Reading a nanobody interface through its replacements

The binder covers a largely helical surface, where stretches from the two ends of the target chain offer a mix of hydrophobic and polar side chains. The target is a zinc finger CHC2-type domain-containing protein from Xanthomonas, possibly just one domain of it.

Target sequence: MGKKFSNEQLEILRSIPLTDALDQLGLYWKADRDYKPRGAKEGKRYFVSMDEKVFELQVTGMKWFDMQTKKGGGGAIDLVMYLYDVDFVAAVKKLLHLPKKGL

Starting nanobody: QVQLQESGGGLVQAGGSLRLSCAASAANLTLGITGWYRQAPGKERAAAAAAIGGGVQYAADSVKGRFTISRDNAKNTVYLQMNSLKPEDTAVYYCAALTGGGEIYSYWGQGTQVTVSS

Predicted structure:
């Protein structure tokens, strides 16, 4: 537990661009070219397909916000935890293509 | 137990190039994060470049465009190509991997010295 991650490795994980994280997960996503964010001029909207659900995410840098549920977070690990409803270690394993326990 | 082995360090003139290699016998370097961390004299160790999962690459701003990481999955080996070297790149370079089939572990090499003369 305490020795599983170094600060340097966590910084790398937190720096993964959100669309790269979606690609790592094999999820289909598409940017909304017509989206016009309110207030912040840098925000973007992405549609993410996962099984039968489509997530509508507003993204500003590493921050993301689900426009339907009004939940948000920061960084790729938080996003994976949210999309898959899994804990931190499971999210890291998905991002890194590590096998599940038992393999 | 020695789990990662670096090679390819040495002395090089500024503007030159060097290629580091990292091999493992036990840890799977083709999964997880495998990358290079460096510690300059009097500094904290920091990430330089890493390969993440199946294809995402990380590079610190200070080395972006100059350092490239690659893998040879058949040899379970990761390479760091360092181009346009600067004296500021002088450091001990450590190969490290965050990987595992069950529990996730952080594996570290012993380090290899890279010295860039002006």
């Amino acid at each position: 537990m305490g020795k599983k991650f170094s600060n340097e490795q966590l910084e790398i994980l937190r720096s993964i661009p959100l669309t790269d994280a979606l690609d790592q997960l094999g999820l289909y996503w598409k940017a909304d070219r017509d989206y016009k964010p309110r207030g912040a001029k840098e925000g973007k909207r992405y549609f993410v397909s996962m099984d039968e659900k489509v997530f509508e995410l507003q993204v500003t840098g590493m921050k993301w916000f689900d426009m339907q549920t009004k939940k948000g977070g920061g960084g790729a690990i938080d996003l994976v935890m949210y999309l898959y409803d899994v804990d931190f270690v499971a999210a890291v394993k998905k991002l890194l293509h590590l096998p599940k326990k038992g393999l | 137990q020695v789990q990662l082995q670096e090679s390819g360090g040495g002395l090089v003139q500024a503007g030159g190039s060097l290629r580091l290699s990292c091999a493992a016998s036990a840890a799977n370097l083709t999964l997880g994060i495998t990358g290079w961390y460096r510690q300059a004299p009097g500094k904290e160790r920091a990430a330089a470049a890493a390969a993440i999962g199946g294809g995402v690459q990380y590079a610190a701003d200070s080395v972006k465009g100059r350092f490239t990481i690659s893998r040879d999955n058949a040899k379970n080996t990761v390479y760091l190509q360092m181009n346009s070297l600067k004296p500021e790149d002088t450091a001990v370079y450590y190969c490290a991997a965050l990987t595992g089939g069950g529990e996730i572990y952080s594996y570290w090499g012993q380090g290899t010295q890279v010295t860039v003369s002006s």

All structures and binding effects here come from computation, not measurement. Residues are numbered sequentially along each chain, without an antibody numbering scheme. Every replacement is in the binder, whose binding loops are CDR1, CDR2 and CDR3. Each trial modifies the running best, initially the starting nanobody, and is compared with it.

Problem 1. Does the I52H/I104W variant gain or lose predicted affinity?

Solution. It loses a great deal. In the starting design, I52 in CDR2 rests on target I12 and I16, and I104 in CDR3 on target F5, K93 and L98. The variant has no reliable pose. Polar histidine may suit its hydrophobic surroundings poorly, but either replacement could be responsible.

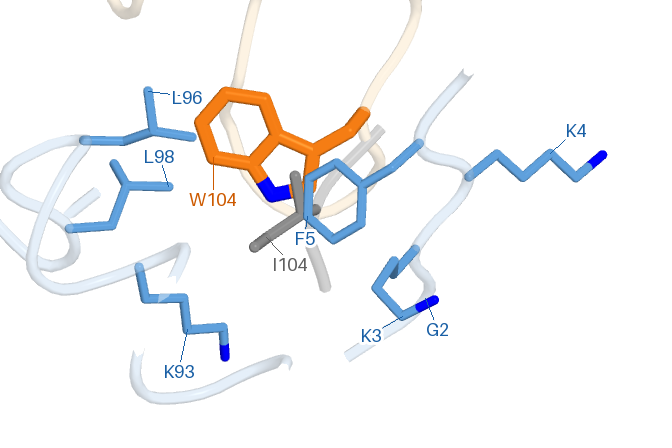
I104W near target F5, K93 and L98, with the old side chain gray, the new one orange and target residues blue. Only one of the repeated predictions is pictured each time, with dashes for its possible hydrogen bonds; the text follows the consensus of the predictions, so the two can differ.

Problem 2. Could you say whether L31M/I33R is a favourable change?

Solution. No, it is predicted to be highly unfavourable. In CDR1, L31 originally meets target L98, while I33 nestles among target I12, L13 and L96. No convincing pose emerges, plausibly because arginine brings a charge into that oily patch.

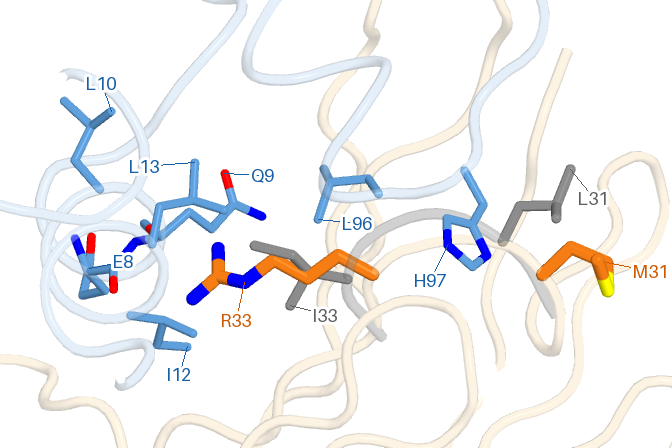
L31M/I33R laid onto the earlier pose, near target I12, L13 and L96.

Problem 3. Could L98P/Y105I give the binder a tighter hold?

Solution. No, the modelled hold is looser. The binder's L98 in CDR3 lies against target F5, Q9 and L96, while Y105 grazes target K3. The variant's placement is uncertain; proline may distort the loop as well as shorten a useful side chain.

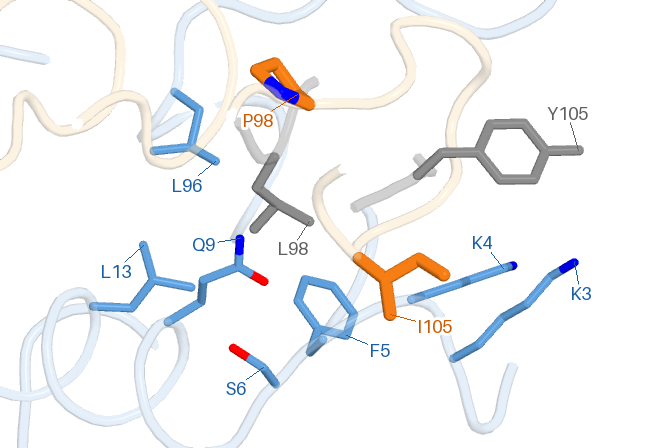
L98P/Y105I laid onto the earlier pose, near target K3, F5, Q9 and L96.

Problem 4. Does G54V/V56I tend to improve or spoil binding?

Solution. It tends to improve predicted binding. In CDR2, G54 only brushes the target, whereas V54 lies against target H97 and hydrogen bonds to it through its backbone. I56 keeps valine's contact with target Q24 and reaches D20. Binder G55 gains a backbone hydrogen bond to Q24, although binder L31 leaves target L98. The added bulk seems to seat this loop better. Both replacements enter the running best.

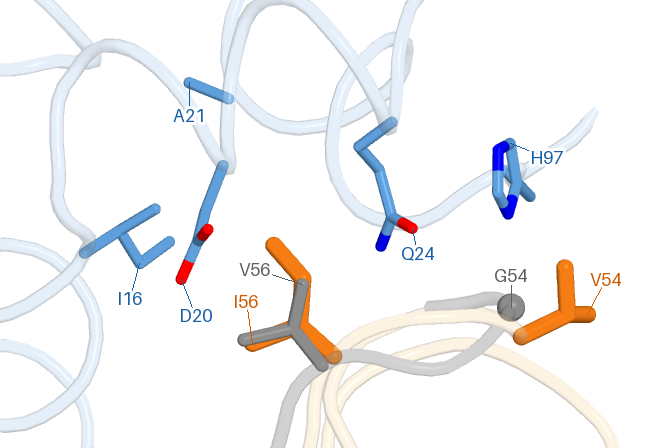
G54V/V56I beside target D20, Q24 and H97.

Problem 5. Is binding gained or reduced with G100A/I104W?

Solution. Reduced, the model says. In CDR3, A100 finds no lasting partner where glycine skimmed target L98 and P99. W104 keeps target K93 and exchanges L98 for F5, V92 and L96. However, binder G32, V54 and G102 lose backbone hydrogen bonds to target L96, H97 and K93 respectively, which may outweigh the wider packing.

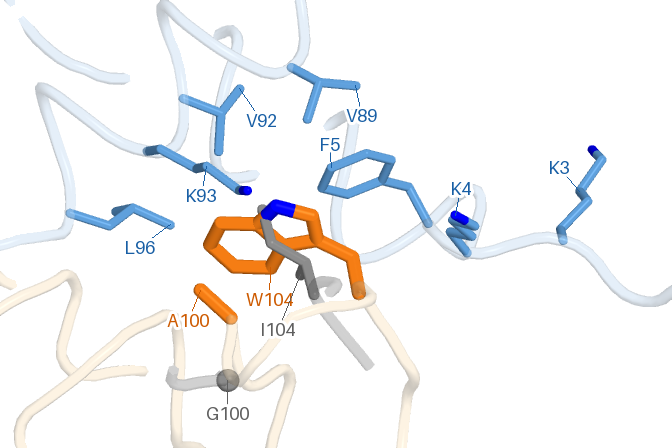
G100A/I104W with target F5, V92, K93 and L96.

Problem 6. Suppose L31F/I104W were introduced. What would happen to binding?

Solution. It would probably weaken. F31 adds target L98 to leucine's contact with H97, and W104 extends beyond target K93 and L98 to F5, V89, V92 and L96. Yet binder V54 lets go of target H97, and binder L98 of target Q9. Local gains apparently come at a price elsewhere.

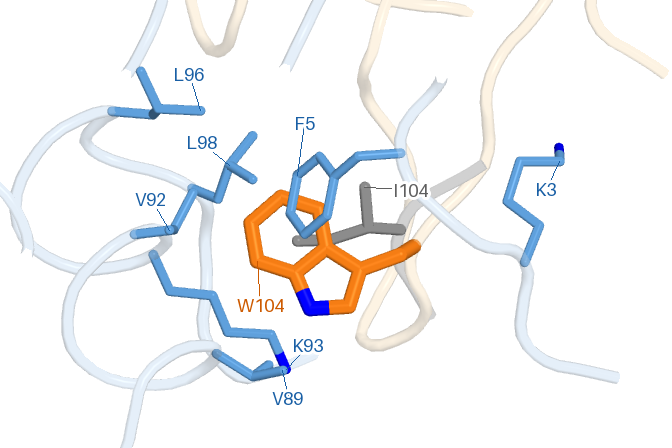
I104W among target F5, V89, V92, K93, L96 and L98.

Problem 7. Does the I33L/G100A variant gain or lose affinity?

Solution. Neither; predicted affinity is roughly conserved. L33 keeps target L13 and trades I12 and L96 for Q9, while A100 now meets target L96. Binder Y37, A50 and I56 add packing, perhaps offsetting the lost hydrogen bonds of G32 and V54. The running best stands.

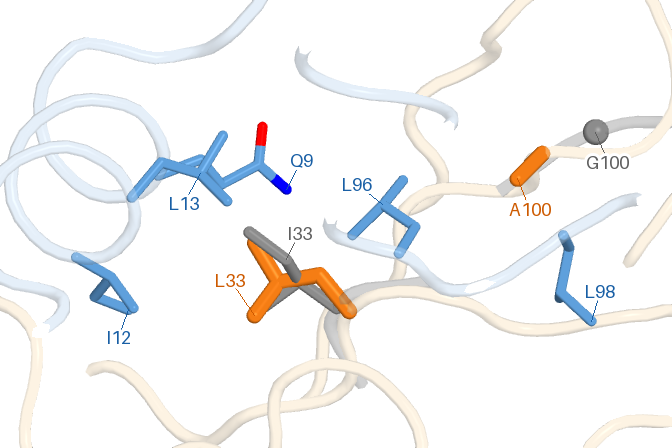
I33L/G100A near target Q9, I12, L13 and L96.

Problem 8. Is I52F/L98M a favourable change for binding?

Solution. No, it is computed to be very unfavourable. F52 keeps target I16 but swaps I12 for L13 and loses its backbone hydrogen bond to Q24. Binder M98 adds target L96 to F5 and Q9. Binder V54 and G55 also lose their hydrogen bonds, suggesting that a ring at 52 unsettles CDR2.

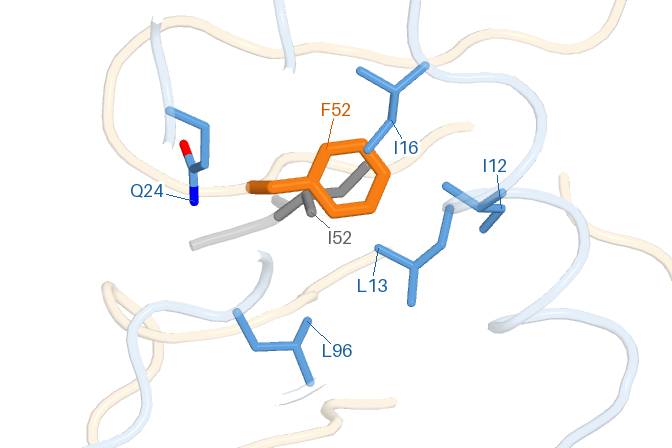
I52F beside target I12, L13, I16 and Q24.

Problem 9. Could G53R/G101Q tighten the hold?

Solution. No, a looser hold is expected. Both glycines make only glancing contact. R53 in CDR2 hydrogen bonds to target H97, and Q101 in CDR3 meets target P99, K101 and the backbone of L103. But binder G32, I52 and V54 lose backbone hydrogen bonds, which the new contacts seem unable to repay.

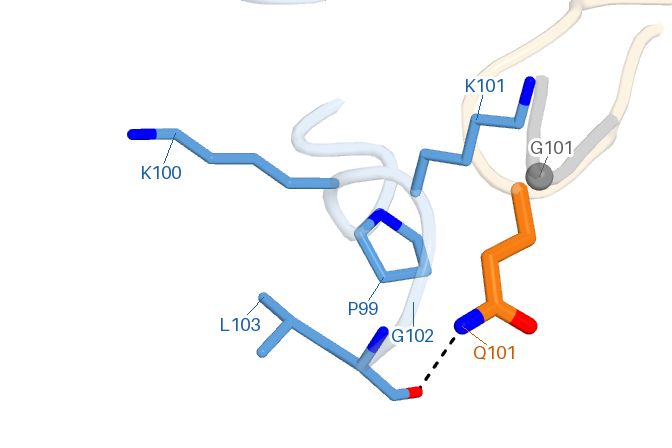
G101Q alongside target P99, K101 and L103.

Problem 10. Does G102Q/I104Y tend to improve or spoil binding?

Solution. It tends to spoil it in the model. Binder Q102 touches target K101 but gives up glycine's backbone hydrogen bond to K93. Y104 reaches only target K93 and L98, as isoleucine does, and binder V54 loses its bond to H97. The extra bulk appears to buy little.

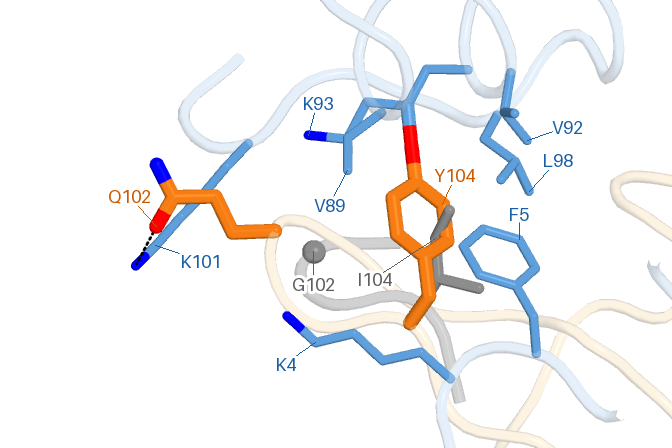
G102Q/I104Y near target K93, L98 and K101.

Problem 11. Is binding gained or reduced with G32N/I33V?

Solution. Predicted binding is reduced. In CDR1, N32 bonds to the backbone of target H97, replacing glycine's backbone pairing with L96. The shorter V33 retains target L96 but misses I12 and L13, probably leaving that patch underfilled. Binder V54 also parts from H97.

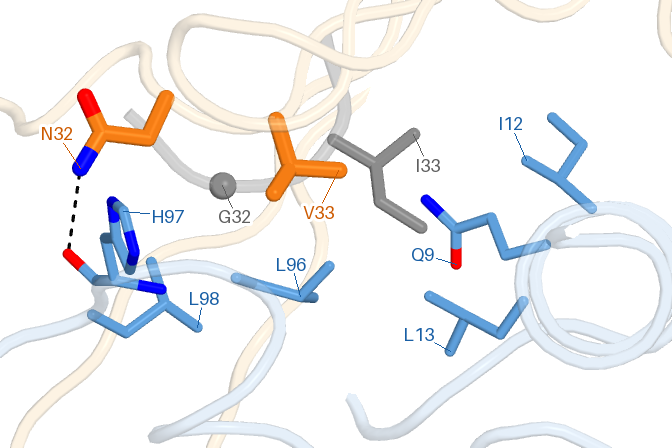
G32N/I33V near target I12, L13, L96 and H97.

Problem 12. Suppose G53N/L98F were introduced. How would binding respond?

Solution. It would probably weaken sharply. N53 turns a glancing contact into packing on target L96 and a hydrogen bond to the L95 backbone. Binder F98 adds target L96 to F5 and Q9. As in trial 9, binder G32, I52 and V54 lose their backbone bonds, so crowding around L96 is a possible cause.

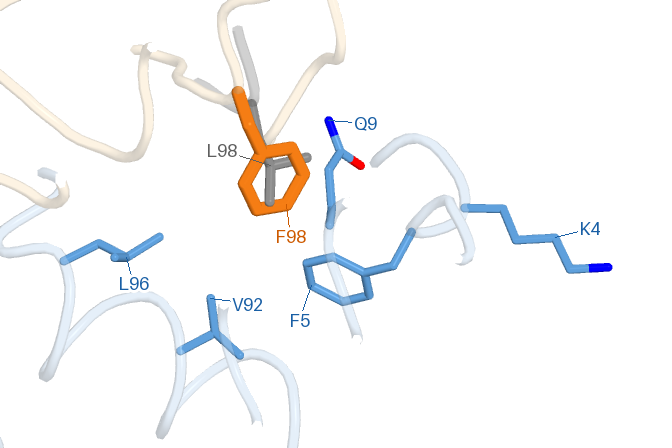
L98F against target F5, Q9 and L96.

Problem 13. Does the G55M/I104L variant gain or lose affinity?

Solution. Neither; computed affinity is about the same. M55 preserves the backbone bond to target Q24 and adds packing there and on D23. L104 keeps target K93, exchanging L98 for F5 and V92. Lost hydrogen bonds at binder G32 and V54 may cancel these gains, and the running best is kept.

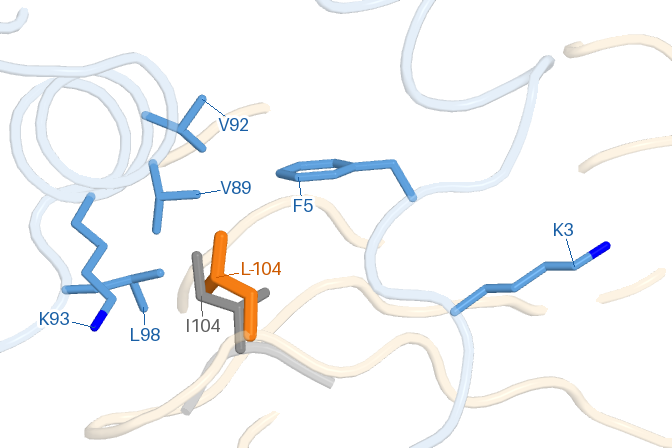
I104L with target F5, V92, K93 and L98.

Problem 14. Would you call G53M/S106G a favourable change?

Solution. It is predicted to be neutral. M53, like glycine, hardly engages the target. In CDR3, G106 replaces serine's hydrogen bond to target Q9 with a backbone pairing to K4. Framework Y37 gains bonds to the target backbone at E8 and Q9, while binder A47 and I52 slip off I12. The exchange looks even, and neither replacement is retained.

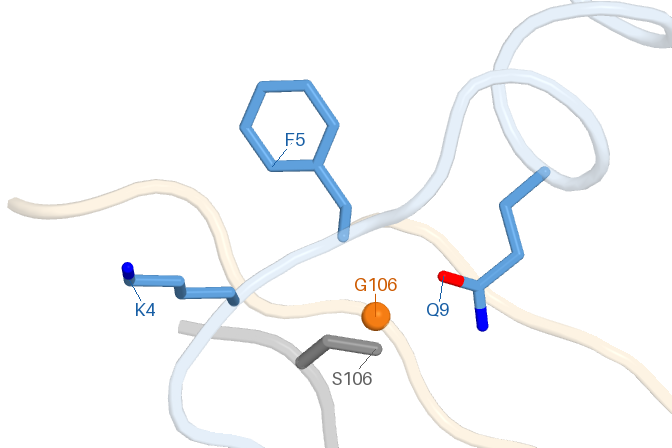
S106G beside target K4, F5 and Q9.

Problem 15. Could G100A/S106F give a tighter hold?

Solution. No, the predicted hold loosens. A100 firms up glycine's light contact with target L98. F106 lies on target F5 and Q9, but its ring cannot supply serine's hydrogen bond. Despite new framework contacts, binder I52 and V54 lose their bonds to target Q24 and H97, which may tip the balance.

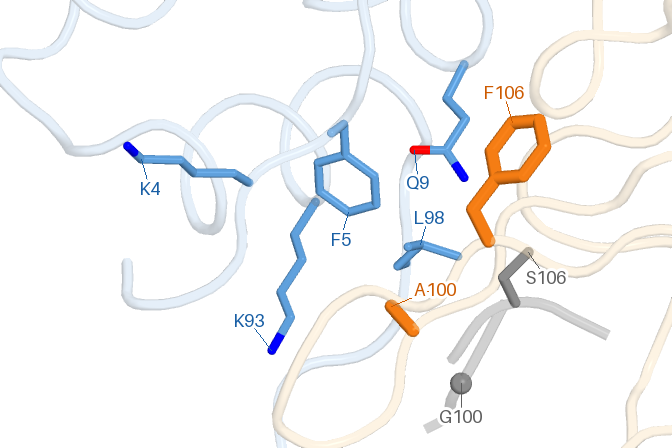
G100A/S106F near target F5, Q9 and L98.

Problem 16. Does A97S/S106G tend to improve or spoil binding?

Solution. It tends to spoil modelled binding. Binder S97 in CDR3 skims target Q9 just as alanine does. G106 forfeits the Q9 hydrogen bond, this time without pairing with target K4. That uncompensated loss, along with lost bonds at binder I52 and V54, could explain the difference from trial 14.

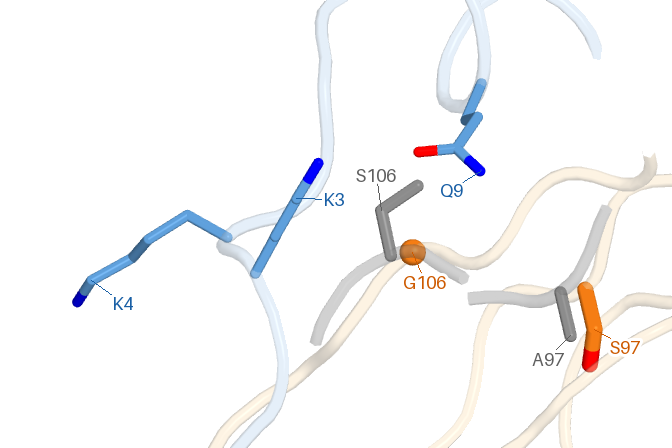
A97S/S106G near target K3, K4 and Q9.

Problem 17. Is binding gained or reduced with I33L/S106D?

Solution. Gained, according to the prediction. L33 keeps target L13 and L96 while exchanging I12 for Q9. D106 preserves serine's hydrogen bond to target Q9 and brings negative charge near the lysines at the start of the target chain. That attraction may help, though the contacts alone do not explain the gain. Both replacements join the running best.

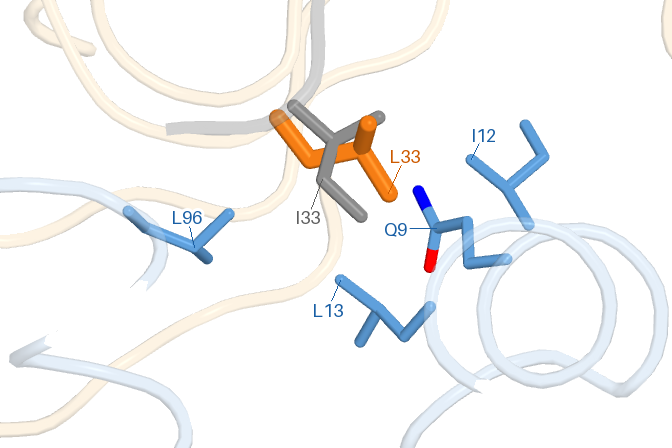
I33L among target Q9, I12, L13 and L96.

Problem 18. Suppose G102W/I104W were introduced. What would happen to binding?

Solution. It would likely improve. W102 retains the backbone hydrogen bond to target K93 and adds packing on K101. W104 keeps target F5, K93 and L98 and spreads onto K3, V89, V92 and L96. Broad rings suit both hydrophobic residues and the long carbon stems of lysines. Binder L33 leaves target L13, but no hydrogen bond is lost, perhaps explaining why this pair succeeds where earlier W104 variants do not. Both are carried forward.

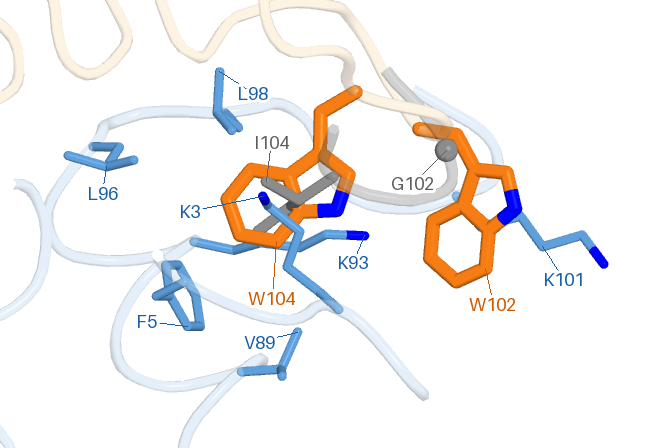
G102W/I104W with target F5, V89, K93, L96, L98 and K101.

Problem 19. Does the W104L/D106Y variant gain or lose affinity?

Solution. It loses heavily in the prediction. L104 no longer reaches target K3, L96 or L98. Y106 rests on target F5 and Q9, sacrificing the salt bridge to K3 that aspartate makes in the running best, and its hydrogen bond to Q9. The pose shifts, and binder G32 and L33 lose contacts. Smaller coverage and lost charge may both contribute.

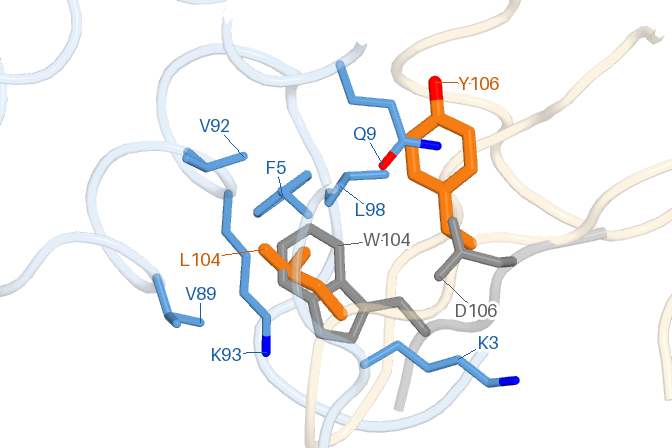
W104L/D106Y near target K3, F5, Q9, L96 and L98.

The best design overall is that of trial 18, carrying I33L/G54V/V56I/G102W/I104W/S106D. It has a confidently modelled interface and is predicted to bind far better than the starting nanobody.

Final sequence: QVQLQESGGGLVQAGGSLRLSCAASAANLTLGLTGWYRQAPGKERAAAAAAIGVGIQYAADSVKGRFTISRDNAKNTVYLQMNSLKPEDTAVYYCAALTGGWEWYDYWGQGTQVTVSS

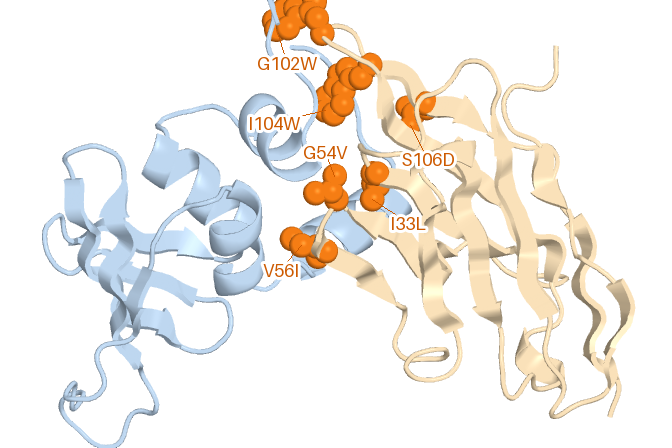
The final complex, with the target pale blue, the binder pale orange and side chains that differ from the start as orange spheres.

What, then, does this target want? The predictions favour hydrophobic cover for target I12, I16 and L96, supplied by binder L33 and I52, with Y37, A47, A50 and Y58 also surrounding I12. They favour branched aliphatic residues at binder 54 and 56, against target H97 and Q24, and leucine at binder 98, against target F5. Tryptophan at 104 covers the patch around target F5, V89, V92 and K93, though it helps only in the design that also has W102, L33 and D106. Acidic D106 complements target K3 and Q9, while framework R45 pairs with target E8.

The predictions also favour preserving the backbone hydrogen bonds from binder 32 to target L96, 52 and 55 to Q24, 54 to H97, and 102 to K93. Since replacements always come in pairs, individual blame remains an inference, but the choices to avoid appear to be charge or a shorter side chain at 33, rings at 52 or 106, proline or greater bulk at 98, and new packing bought at the expense of those backbone bonds.